# A minibinder at the helical surface of an acyl carrier protein

The surface that the binder covered on its target, an acyl carrier protein from Bacillota, comprised one helix and the loop-rich stretch that follows it. Aliphatic and aromatic side chains lay there alongside several acidic ones. The binder, a 94-residue miniprotein, met this surface mainly through its first two helices.

Target sequence: MNNVEMKVVSILKEYSDKKDLSGAQILNNDFRGLGVNSLNFIKIVVAIEEEFDIVFDDSQINYELFGNVQDIVSLVEKELNNKEE

Starting binder sequence: QSAELRVALLIRDVFRKSGQSARAIKKFLDGFDDKIFQELVEIYLNRRSASREELRRAIARVLRRFRAKGVPPEDIELLRKAIQLMLDERSARQ

A model of the two together, with the target as the first chain:
């Protein structure tokens, strides 16, 4: 796992009701499989914004279209690349 | 599902636009339990069908719970602003 993946997994473990999953199991899961509801999803988004010092637009925050944890990781990587501009 | 996400997004957006840090927003959101959050979702879903008195009572109950937890008055006011945006939202997505 890269550094972004490790930090995202650490944040998700705080908000998931499945405390014994490995990092790989978390990354390959979807938010419903981790027991993440909409409020906790927004808490995760805000925690990620704090961790990486980034801000997501509302259009990027789409729980209904993001089926899995990998989508959040990809979004973080995209925003980190944009921040360098 | 969609209503729950919209309510949470409106709260985050109001706090962010007021200049609150991500840490402050996360701390405020951690103050919700499922019951309080569902009360907000019901306010949003019923914003056009509920009586004004029912809405006022539901809003007062939510704000009272946060005041009782010692939430700063500034954050209470921001939550009130978010609730007003919920009430004013056009029903294009209902």

All structures and binding effects described here were computed and do not represent experimental observations. Each variant was made by introducing substitutions into the best design so far.

## Helix 1 and the start of helix 2

The first variant was Leu5Gln + Arg12Tyr, both in helix 1. Leu5 had rested against target Phe41, Ile42 and Tyr63, while Arg12 touched target Ile42, formed salt bridges with Glu49 and Asp58, and hydrogen-bonded to the Phe56 backbone. The variant showed essentially unchanged predicted binding. Gln5 retained only target Tyr63, and binder Asp30 lost its salt bridge to target Lys43. Tyr12 covered target Ile42, Val46, Glu49 and Ile61 and hydrogen-bonded to Glu49, perhaps compensating for the lost interactions.

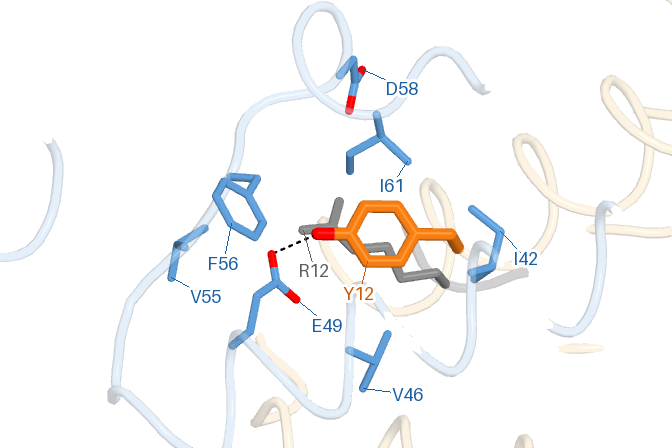
Arg12Tyr near target Ile42, Glu49 and Asp58, with the old side chain gray, the new one orange and target residues blue. Only one of the repeated predictions is pictured each time, with dashes for its possible hydrogen bonds; the text counts only contacts that most of the models share.

In Leu5Phe + Ala22Leu, the same leucine changed together with a helix 2 alanine that adjoined target Glu49 and Glu50. Introduced into the starting binder, the pair was predicted to be neutral. Phe5 kept target Phe41 but exchanged Ile42 and Tyr63 for Ile61 and Asn62, while Leu22 found no new partners. The ring apparently shifted the packing without extending it.

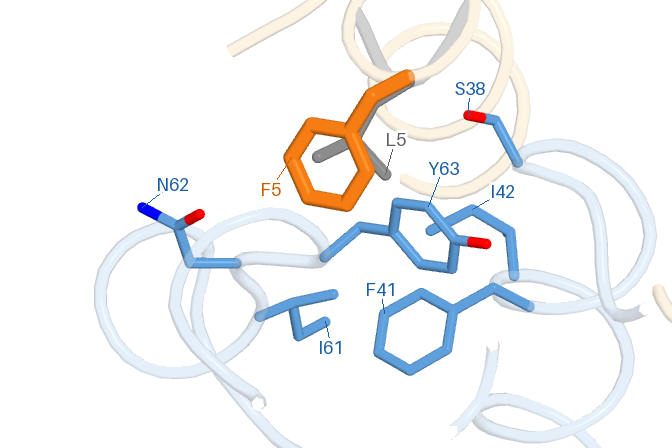
Leu5Phe among target Phe41, Ile42, Ile61, Asn62 and Tyr63.

Ser2Thr + Ala8Val + Arg16Asn altered helix 1, where Ser2 had no stable contact, Ala8 sat against target Leu39 and Ile42, and Arg16 lay on target Val55. This variant was predicted to associate far less readily than the starting design. Val8 lost target Leu39, Asn16 only grazed Val55, and Thr2 remained unengaged. Branched valine may have fitted poorly, or asparagine may have been too short; both also favor helices less than the residues they replaced.

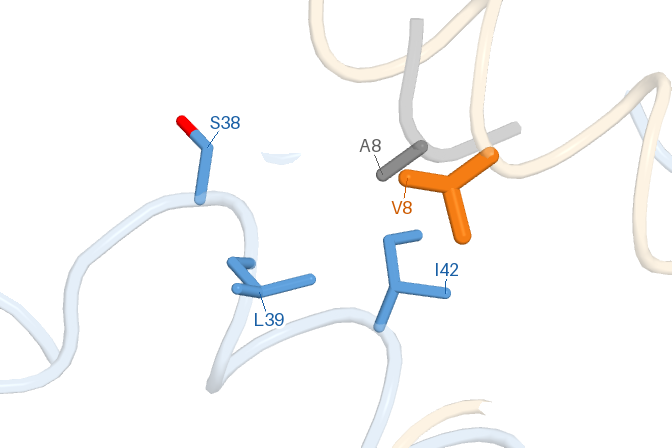
Ala8Val beside target Ser38, Leu39 and Ile42.

Leu9Gln + Ala22Gln + Arg23Ile spanned both helices. Leu9 had contacted target Ile42 and Ile61, and Arg23, next to Ala22, had formed a salt bridge with target Glu50. The variant showed reduced binding in the model. Gln9 touched target Ile61 and hydrogen-bonded to its backbone but lost Ile42; Gln22 and Ile23 kept their neighbors, without the salt bridge. The new hydrogen bond probably did not repay the lost nonpolar and ionic contacts.

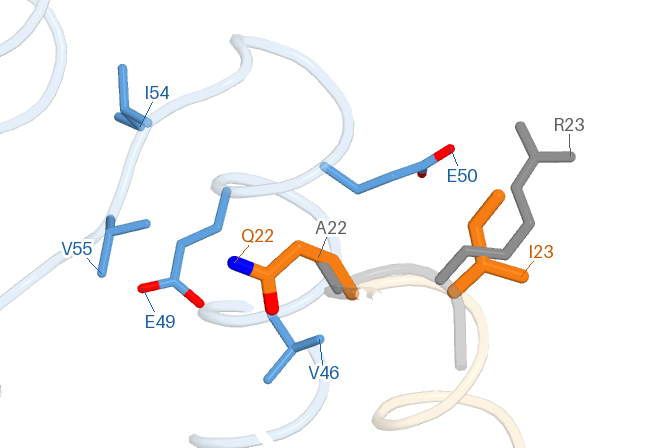
Ala22Gln + Arg23Ile near target Val46, Glu49 and Glu50.

## The amino terminus and the length of helix 2

Gln1Ser + Leu5Phe + Asp13Asn replaced the terminal glutamine on target Tyr63, the leucine beside it, and a helix 1 aspartate close to target Asp58. When these were introduced, much tighter binding was predicted, and the variant became the best design so far. Phe5 now reached target Phe41, Ile42, Ile61, Asn62, Tyr63 and Phe66, and Ser1 made a backbone hydrogen bond to target Ser38. Asn13 settled against target Asp58, which gained a salt bridge from binder Lys17, while binder Ser2 and Arg12 picked up target Tyr63 and Ile61, respectively. Relief of charge repulsion and fuller aromatic packing plausibly acted together, since Phe5 had brought no gain alongside Ala22Leu.

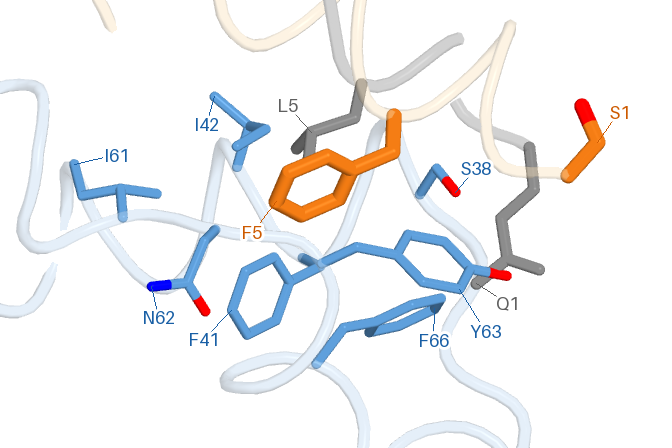
Gln1Ser + Leu5Phe with target Ser38, Phe41, Tyr63 and Phe66.

On this new background, Ser2Ala + Lys26Arg changed the serine on target Tyr63 and a helix 2 lysine that touched target Ala47 and paired with Glu50. The variant showed about the same computed binding. Both residues preserved those contacts, and Arg26 added target Val46 and a salt bridge to Glu14. An extra ion pair may have been worth little where water could compete for the charges.

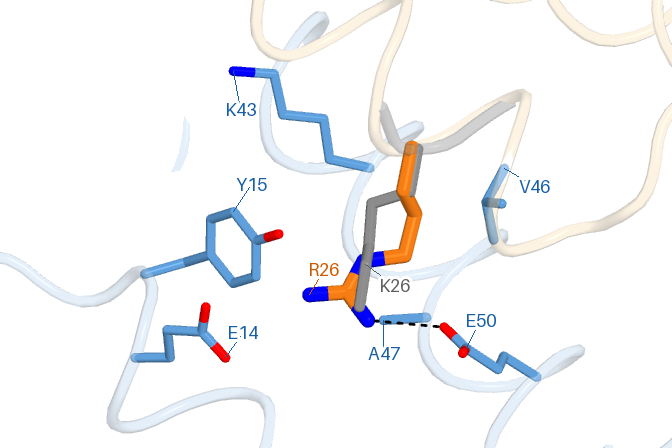
Lys26Arg near target Glu14, Val46, Ala47 and Glu50.

Phe5Leu + Lys26Gly removed the ring from the target's aromatic cluster and the lysine from target Ala47 and Glu50. In this binder, the combination was a predicted setback. Leu5 reached only target Phe41, Ile42 and Tyr63, and Gly26 scarcely met the target. Binder Arg12 lost target Asp58 and Ile61, although binder Asn13 now hydrogen-bonded to Asp58. Reduced packing, lost salt bridges and the flexibility of glycine could all have contributed.

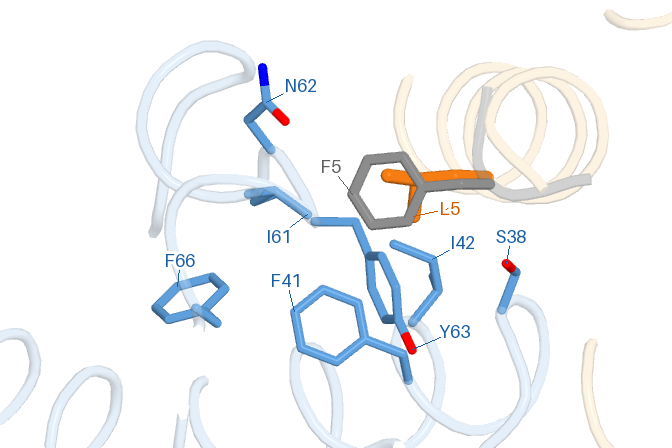
Phe5Leu among target Phe41, Ile61, Tyr63 and Phe66.

Glu4Ala + Pro72Ser + Gln94Asn involved a helix 1 glutamate that brushed target Ser38 and two loop residues without lasting target contact. The variant was expected to associate about as readily as the best design so far. The replacements were equally peripheral. Binder Ser2 lost target Tyr63, and binder Arg23 its salt bridge to target Glu50, suggesting that neither interaction was essential.

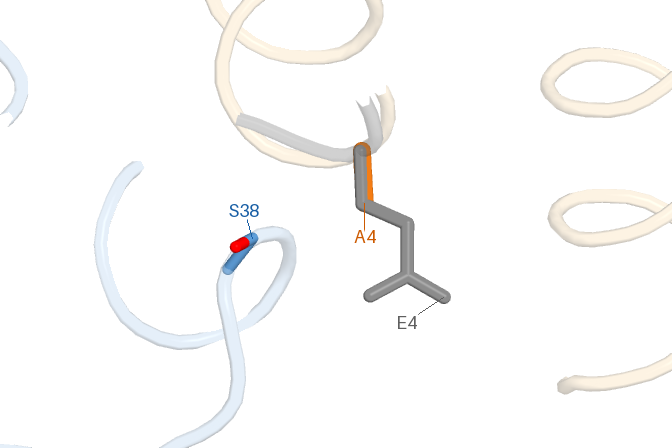
Glu4Ala beside target Ser38.

Glu4Arg + Lys17Ile + Leu29Thr changed that glutamate again, with the lysine paired to target Asp58 and a helix 2 leucine lying along target Lys43. The variant showed greatly reduced predicted binding. Arg4 stayed marginal, Ile17 made no stable contact, and Thr29 merely skimmed target Lys43 and Val46; binder Ala8 also lost target Leu39. The missing salt bridge and thinner packing were likely causes, but could not be separated.

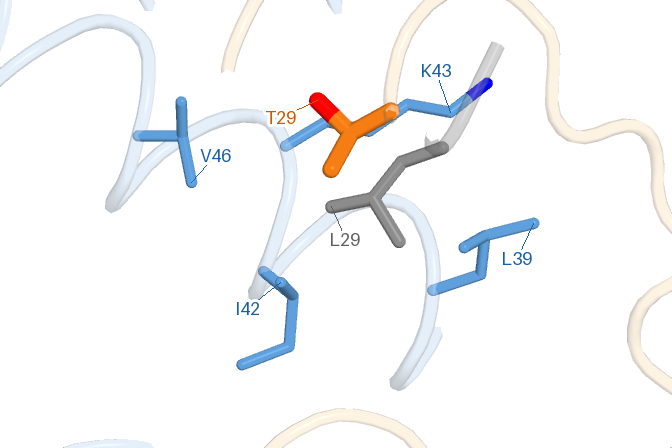
Leu29Thr near target Leu39, Ile42, Lys43 and Val46.

Asp30Glu + Phe32Val lay in helix 2 and the following loop, where Asp30 paired with target Lys43 and Phe32 lightly touched target Leu39. With their introduction came tighter predicted binding, and this variant was carried forward as the best design so far. Glu30 exchanged the salt bridge for a hydrogen bond to target Tyr15, while Val32 only brushed target Leu39 and Lys43. The longer reach of glutamate may have helped, though these contacts did not clearly explain the gain.

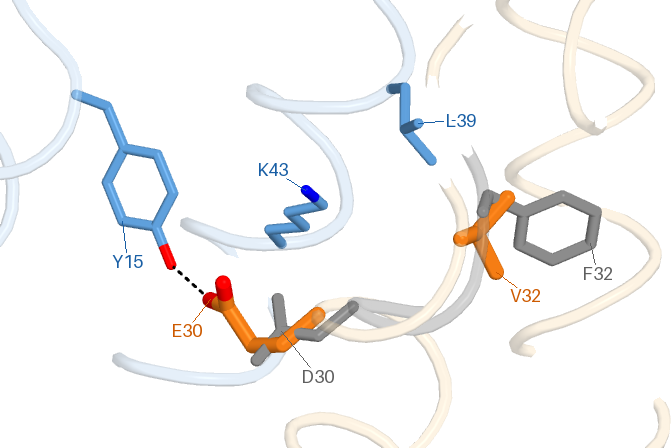
Asp30Glu + Phe32Val with target Tyr15, Leu39 and Lys43.

## The nonpolar center and its acidic border

Phe5Trp + Arg12Lys + Leu29Phe altered the ring in the aromatic cluster, the arginine bridging target Glu49 and Asp58, and the leucine on target Lys43. The variant showed poorer modelled binding. Trp5 kept all its partners except target Phe66, Lys12 paired with Glu49 but lost Asp58 and the Phe56 backbone, and Phe29 moved to target Ile42 and Val46. Binder Leu9 left both target isoleucines. Larger rings may have disturbed the packing, and lysine probably could not reproduce the branching interactions of arginine.

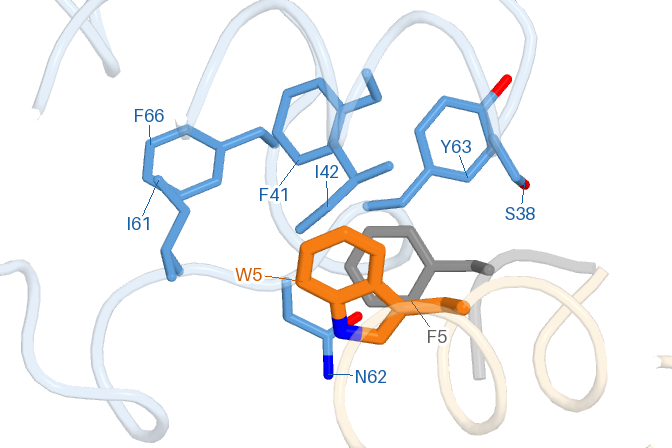
Phe5Trp among target Phe41, Ile42, Tyr63 and Phe66.

Lys17Glu + Ala22Arg reversed the charge facing target Asp58 and lengthened the residue beside target Glu49 and Glu50. Introduced together, they were a setback for predicted binding. Arg22 gained a salt bridge to target Asp53 and a hydrogen bond to the Glu49 backbone. However, Glu17 placed a negative charge near target Asp58, and binder Asn13 lost its contact there. The penalty near that aspartate apparently outweighed the additions.

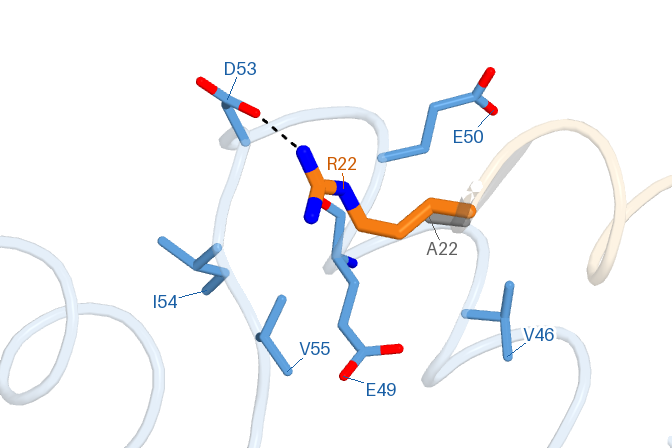
Ala22Arg near target Glu49, Glu50 and Asp53.

Ala8Leu + Leu9Lys changed neighbors that shared target Ile42 and touched Leu39 and Ile61, respectively. The variant was predicted to associate much less readily than the best design so far. Leu8 added target Ser38, while Lys9 lost Ile42 and hydrogen-bonded to the target backbone at Asp58 and Ile61. Binder Phe5 lost target Ile42 and Ile61, and binder Ser1 its hydrogen bond. Added bulk and a charge among nonpolar residues probably disrupted the seating of helix 1.

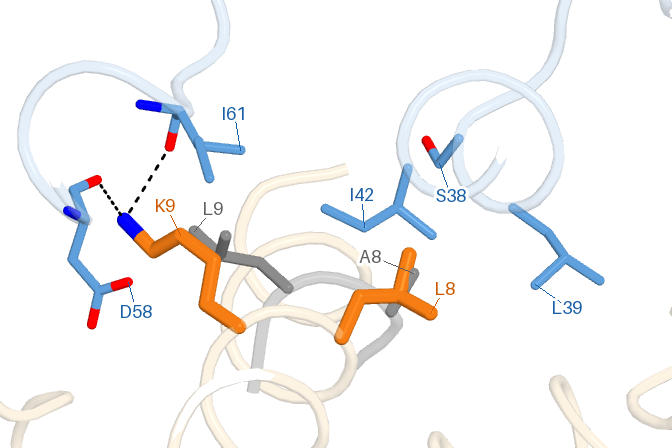
Ala8Leu + Leu9Lys with target Leu39, Ile42, Asp58 and Ile61.

Leu9Ile + Lys26Leu + Leu29Arg replaced the leucine on the two target isoleucines and the helix 2 residues meeting target Ala47, Glu50 and Lys43. The variant showed sharply reduced binding in the calculations. Ile9 made only glancing contacts and Leu26 no steady ones, although Arg29 paired with target Glu50. The weak packing of Ile9 suggested that shape mattered as well as hydrophobicity, but its effect was not isolated.

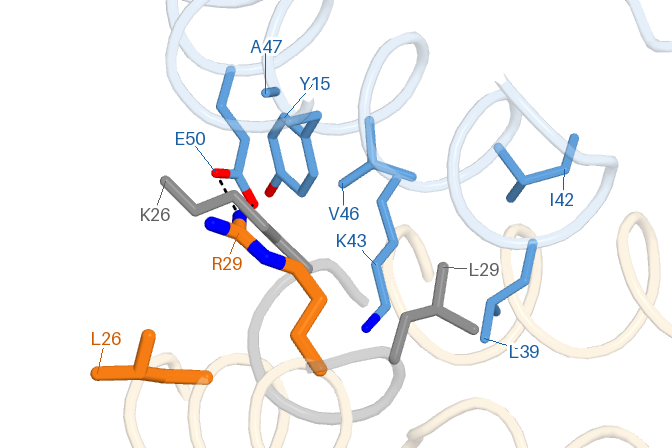
Lys26Leu + Leu29Arg near target Lys43, Ala47 and Glu50.

Ala8Asp + Arg16Lys + Leu29Phe changed the alanine on target Leu39 and Ile42, the arginine on Val55 and the leucine on Lys43. When they were introduced, far looser binding was predicted. Asp8 hydrogen-bonded to target Ser38 but lost Leu39, Lys16 retained target Val55, and Phe29 shifted to target Ile42. Binder Phe5 lost target Ile42 and Phe66. The cost of stripping water from a carboxylate at a nonpolar surface was one plausible explanation.

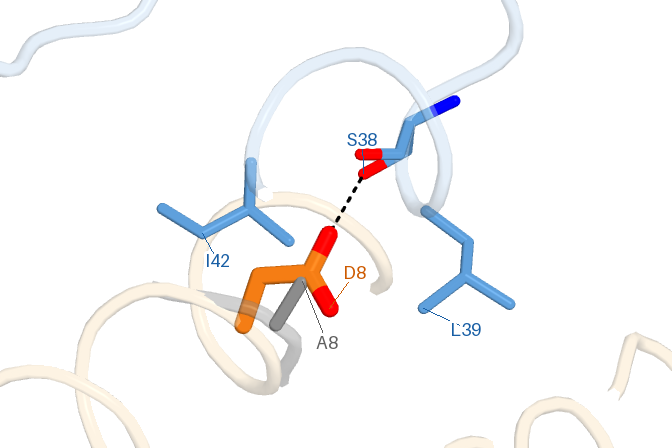
Ala8Asp beside target Ser38, Leu39 and Ile42.

Asn13Met + Phe37Leu involved the asparagine against target Asp58 and a helix 3 ring against target Leu39. The variant showed poorer predicted binding. Both replacements kept their partners, while binder Arg12 moved from target Ile42 to Val46. The contacts offered no clear cause, although methionine may have suited an acidic neighbor less well than an amide did.

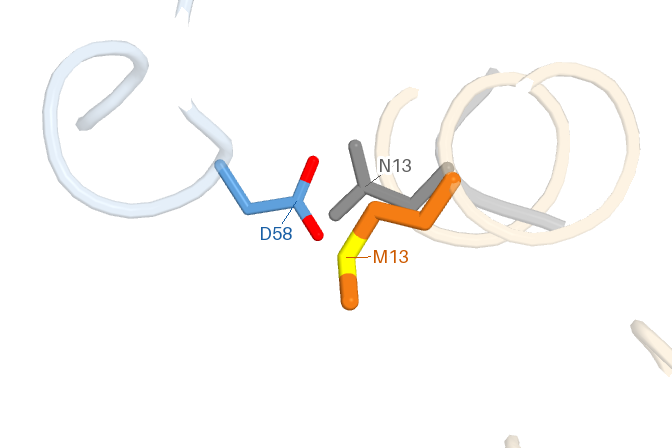
Asn13Met beside target Asp58.

Arg12Glu + Arg16Pro removed the helix 1 arginines that bridged target Glu49 and Asp58 and covered Val55. In this binder, the pair was a large predicted setback. Neither new residue held a stable contact, and the binder adopted a different pose. Glutamate was probably repelled by the acidic surface, and proline may have distorted the helix.

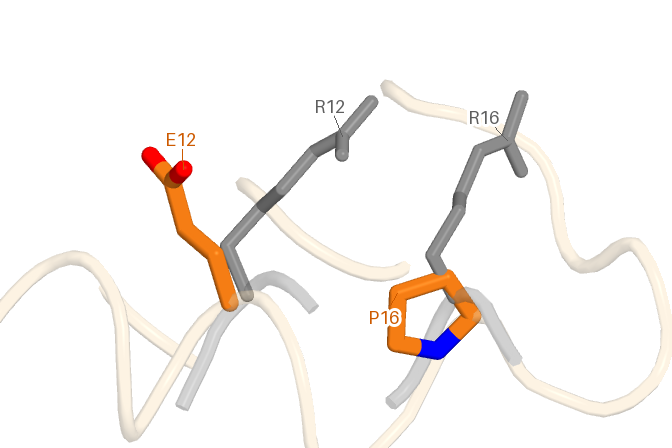
Arg12Glu + Arg16Pro, with the previous binder superimposed on the variant's pose.

Phe5Leu + Glu30Leu replaced the ring in the aromatic cluster and the glutamate hydrogen-bonded to target Tyr15. The variant was expected to associate less readily than the best design so far. Leu5 gained target Ser38 but lost Ile61, Asn62 and Phe66, while Leu30 touched target Tyr15 without a hydrogen bond. Both reversions to Leu5 thus pointed to a benefit from phenylalanine, although each included another substitution.

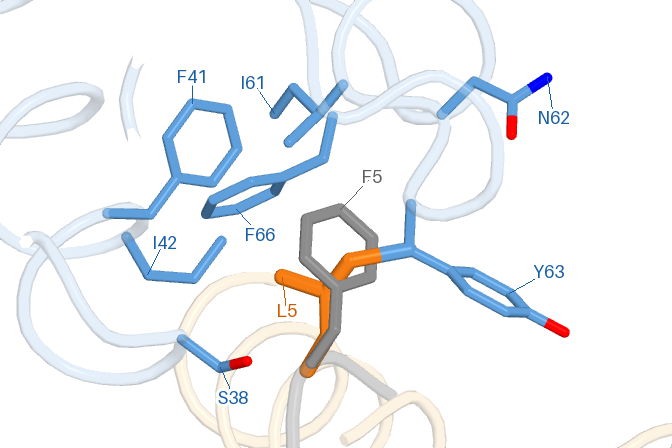
Phe5Leu with target Ser38, Ile61, Asn62 and Phe66.

## The interface as a whole

The best design overall carried Gln1Ser + Leu5Phe + Asp13Asn + Asp30Glu + Phe32Val. It was predicted to bind far better than the starting design, and its interface was modelled with confidence.

Final binder sequence: SSAEFRVALLIRNVFRKSGQSARAIKKFLEGVDDKIFQELVEIYLNRRSASREELRRAIARVLRRFRAKGVPPEDIELLRKAIQLMLDERSARQ

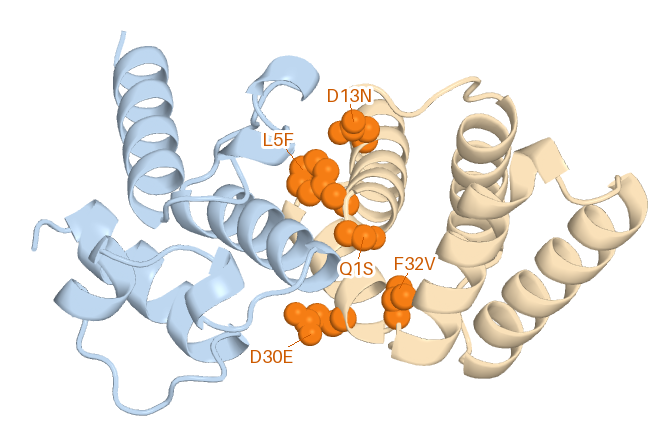
The final complex, with the target pale blue, the binder pale orange and side chains that differ from the start as orange spheres.

Although inferred from combined substitutions, the pattern favored by the predictions was a closely fitted nonpolar face on binder helix 1. Phe5 reached the target cluster of Phe41, Tyr63 and Phe66, a small Ala8 accommodated target Leu39 and Ile42, and Leu9 spanned target Ile42 and Ile61. Binder Leu29 and Phe37 extended this packing, as did Ile25, which was never varied and lay on target Val46.

Along the acidic border, the predictions favored positive or neutral polar binder residues: Arg12 between target Glu49 and Asp58, Asn13 and Lys17 beside target Asp58, Arg16 over target Val55, and lysine or arginine at position 26 near target Glu50. They also favored binder Glu30 together with Val32. They disfavored designs with acidic residues facing target Asp58, larger or charged residues at position 8, polar or β-branched residues at position 9, or glycine and proline in the contacting helices. New polar contacts generally did not rescue predicted binding once the central packing or the charge match had been disturbed.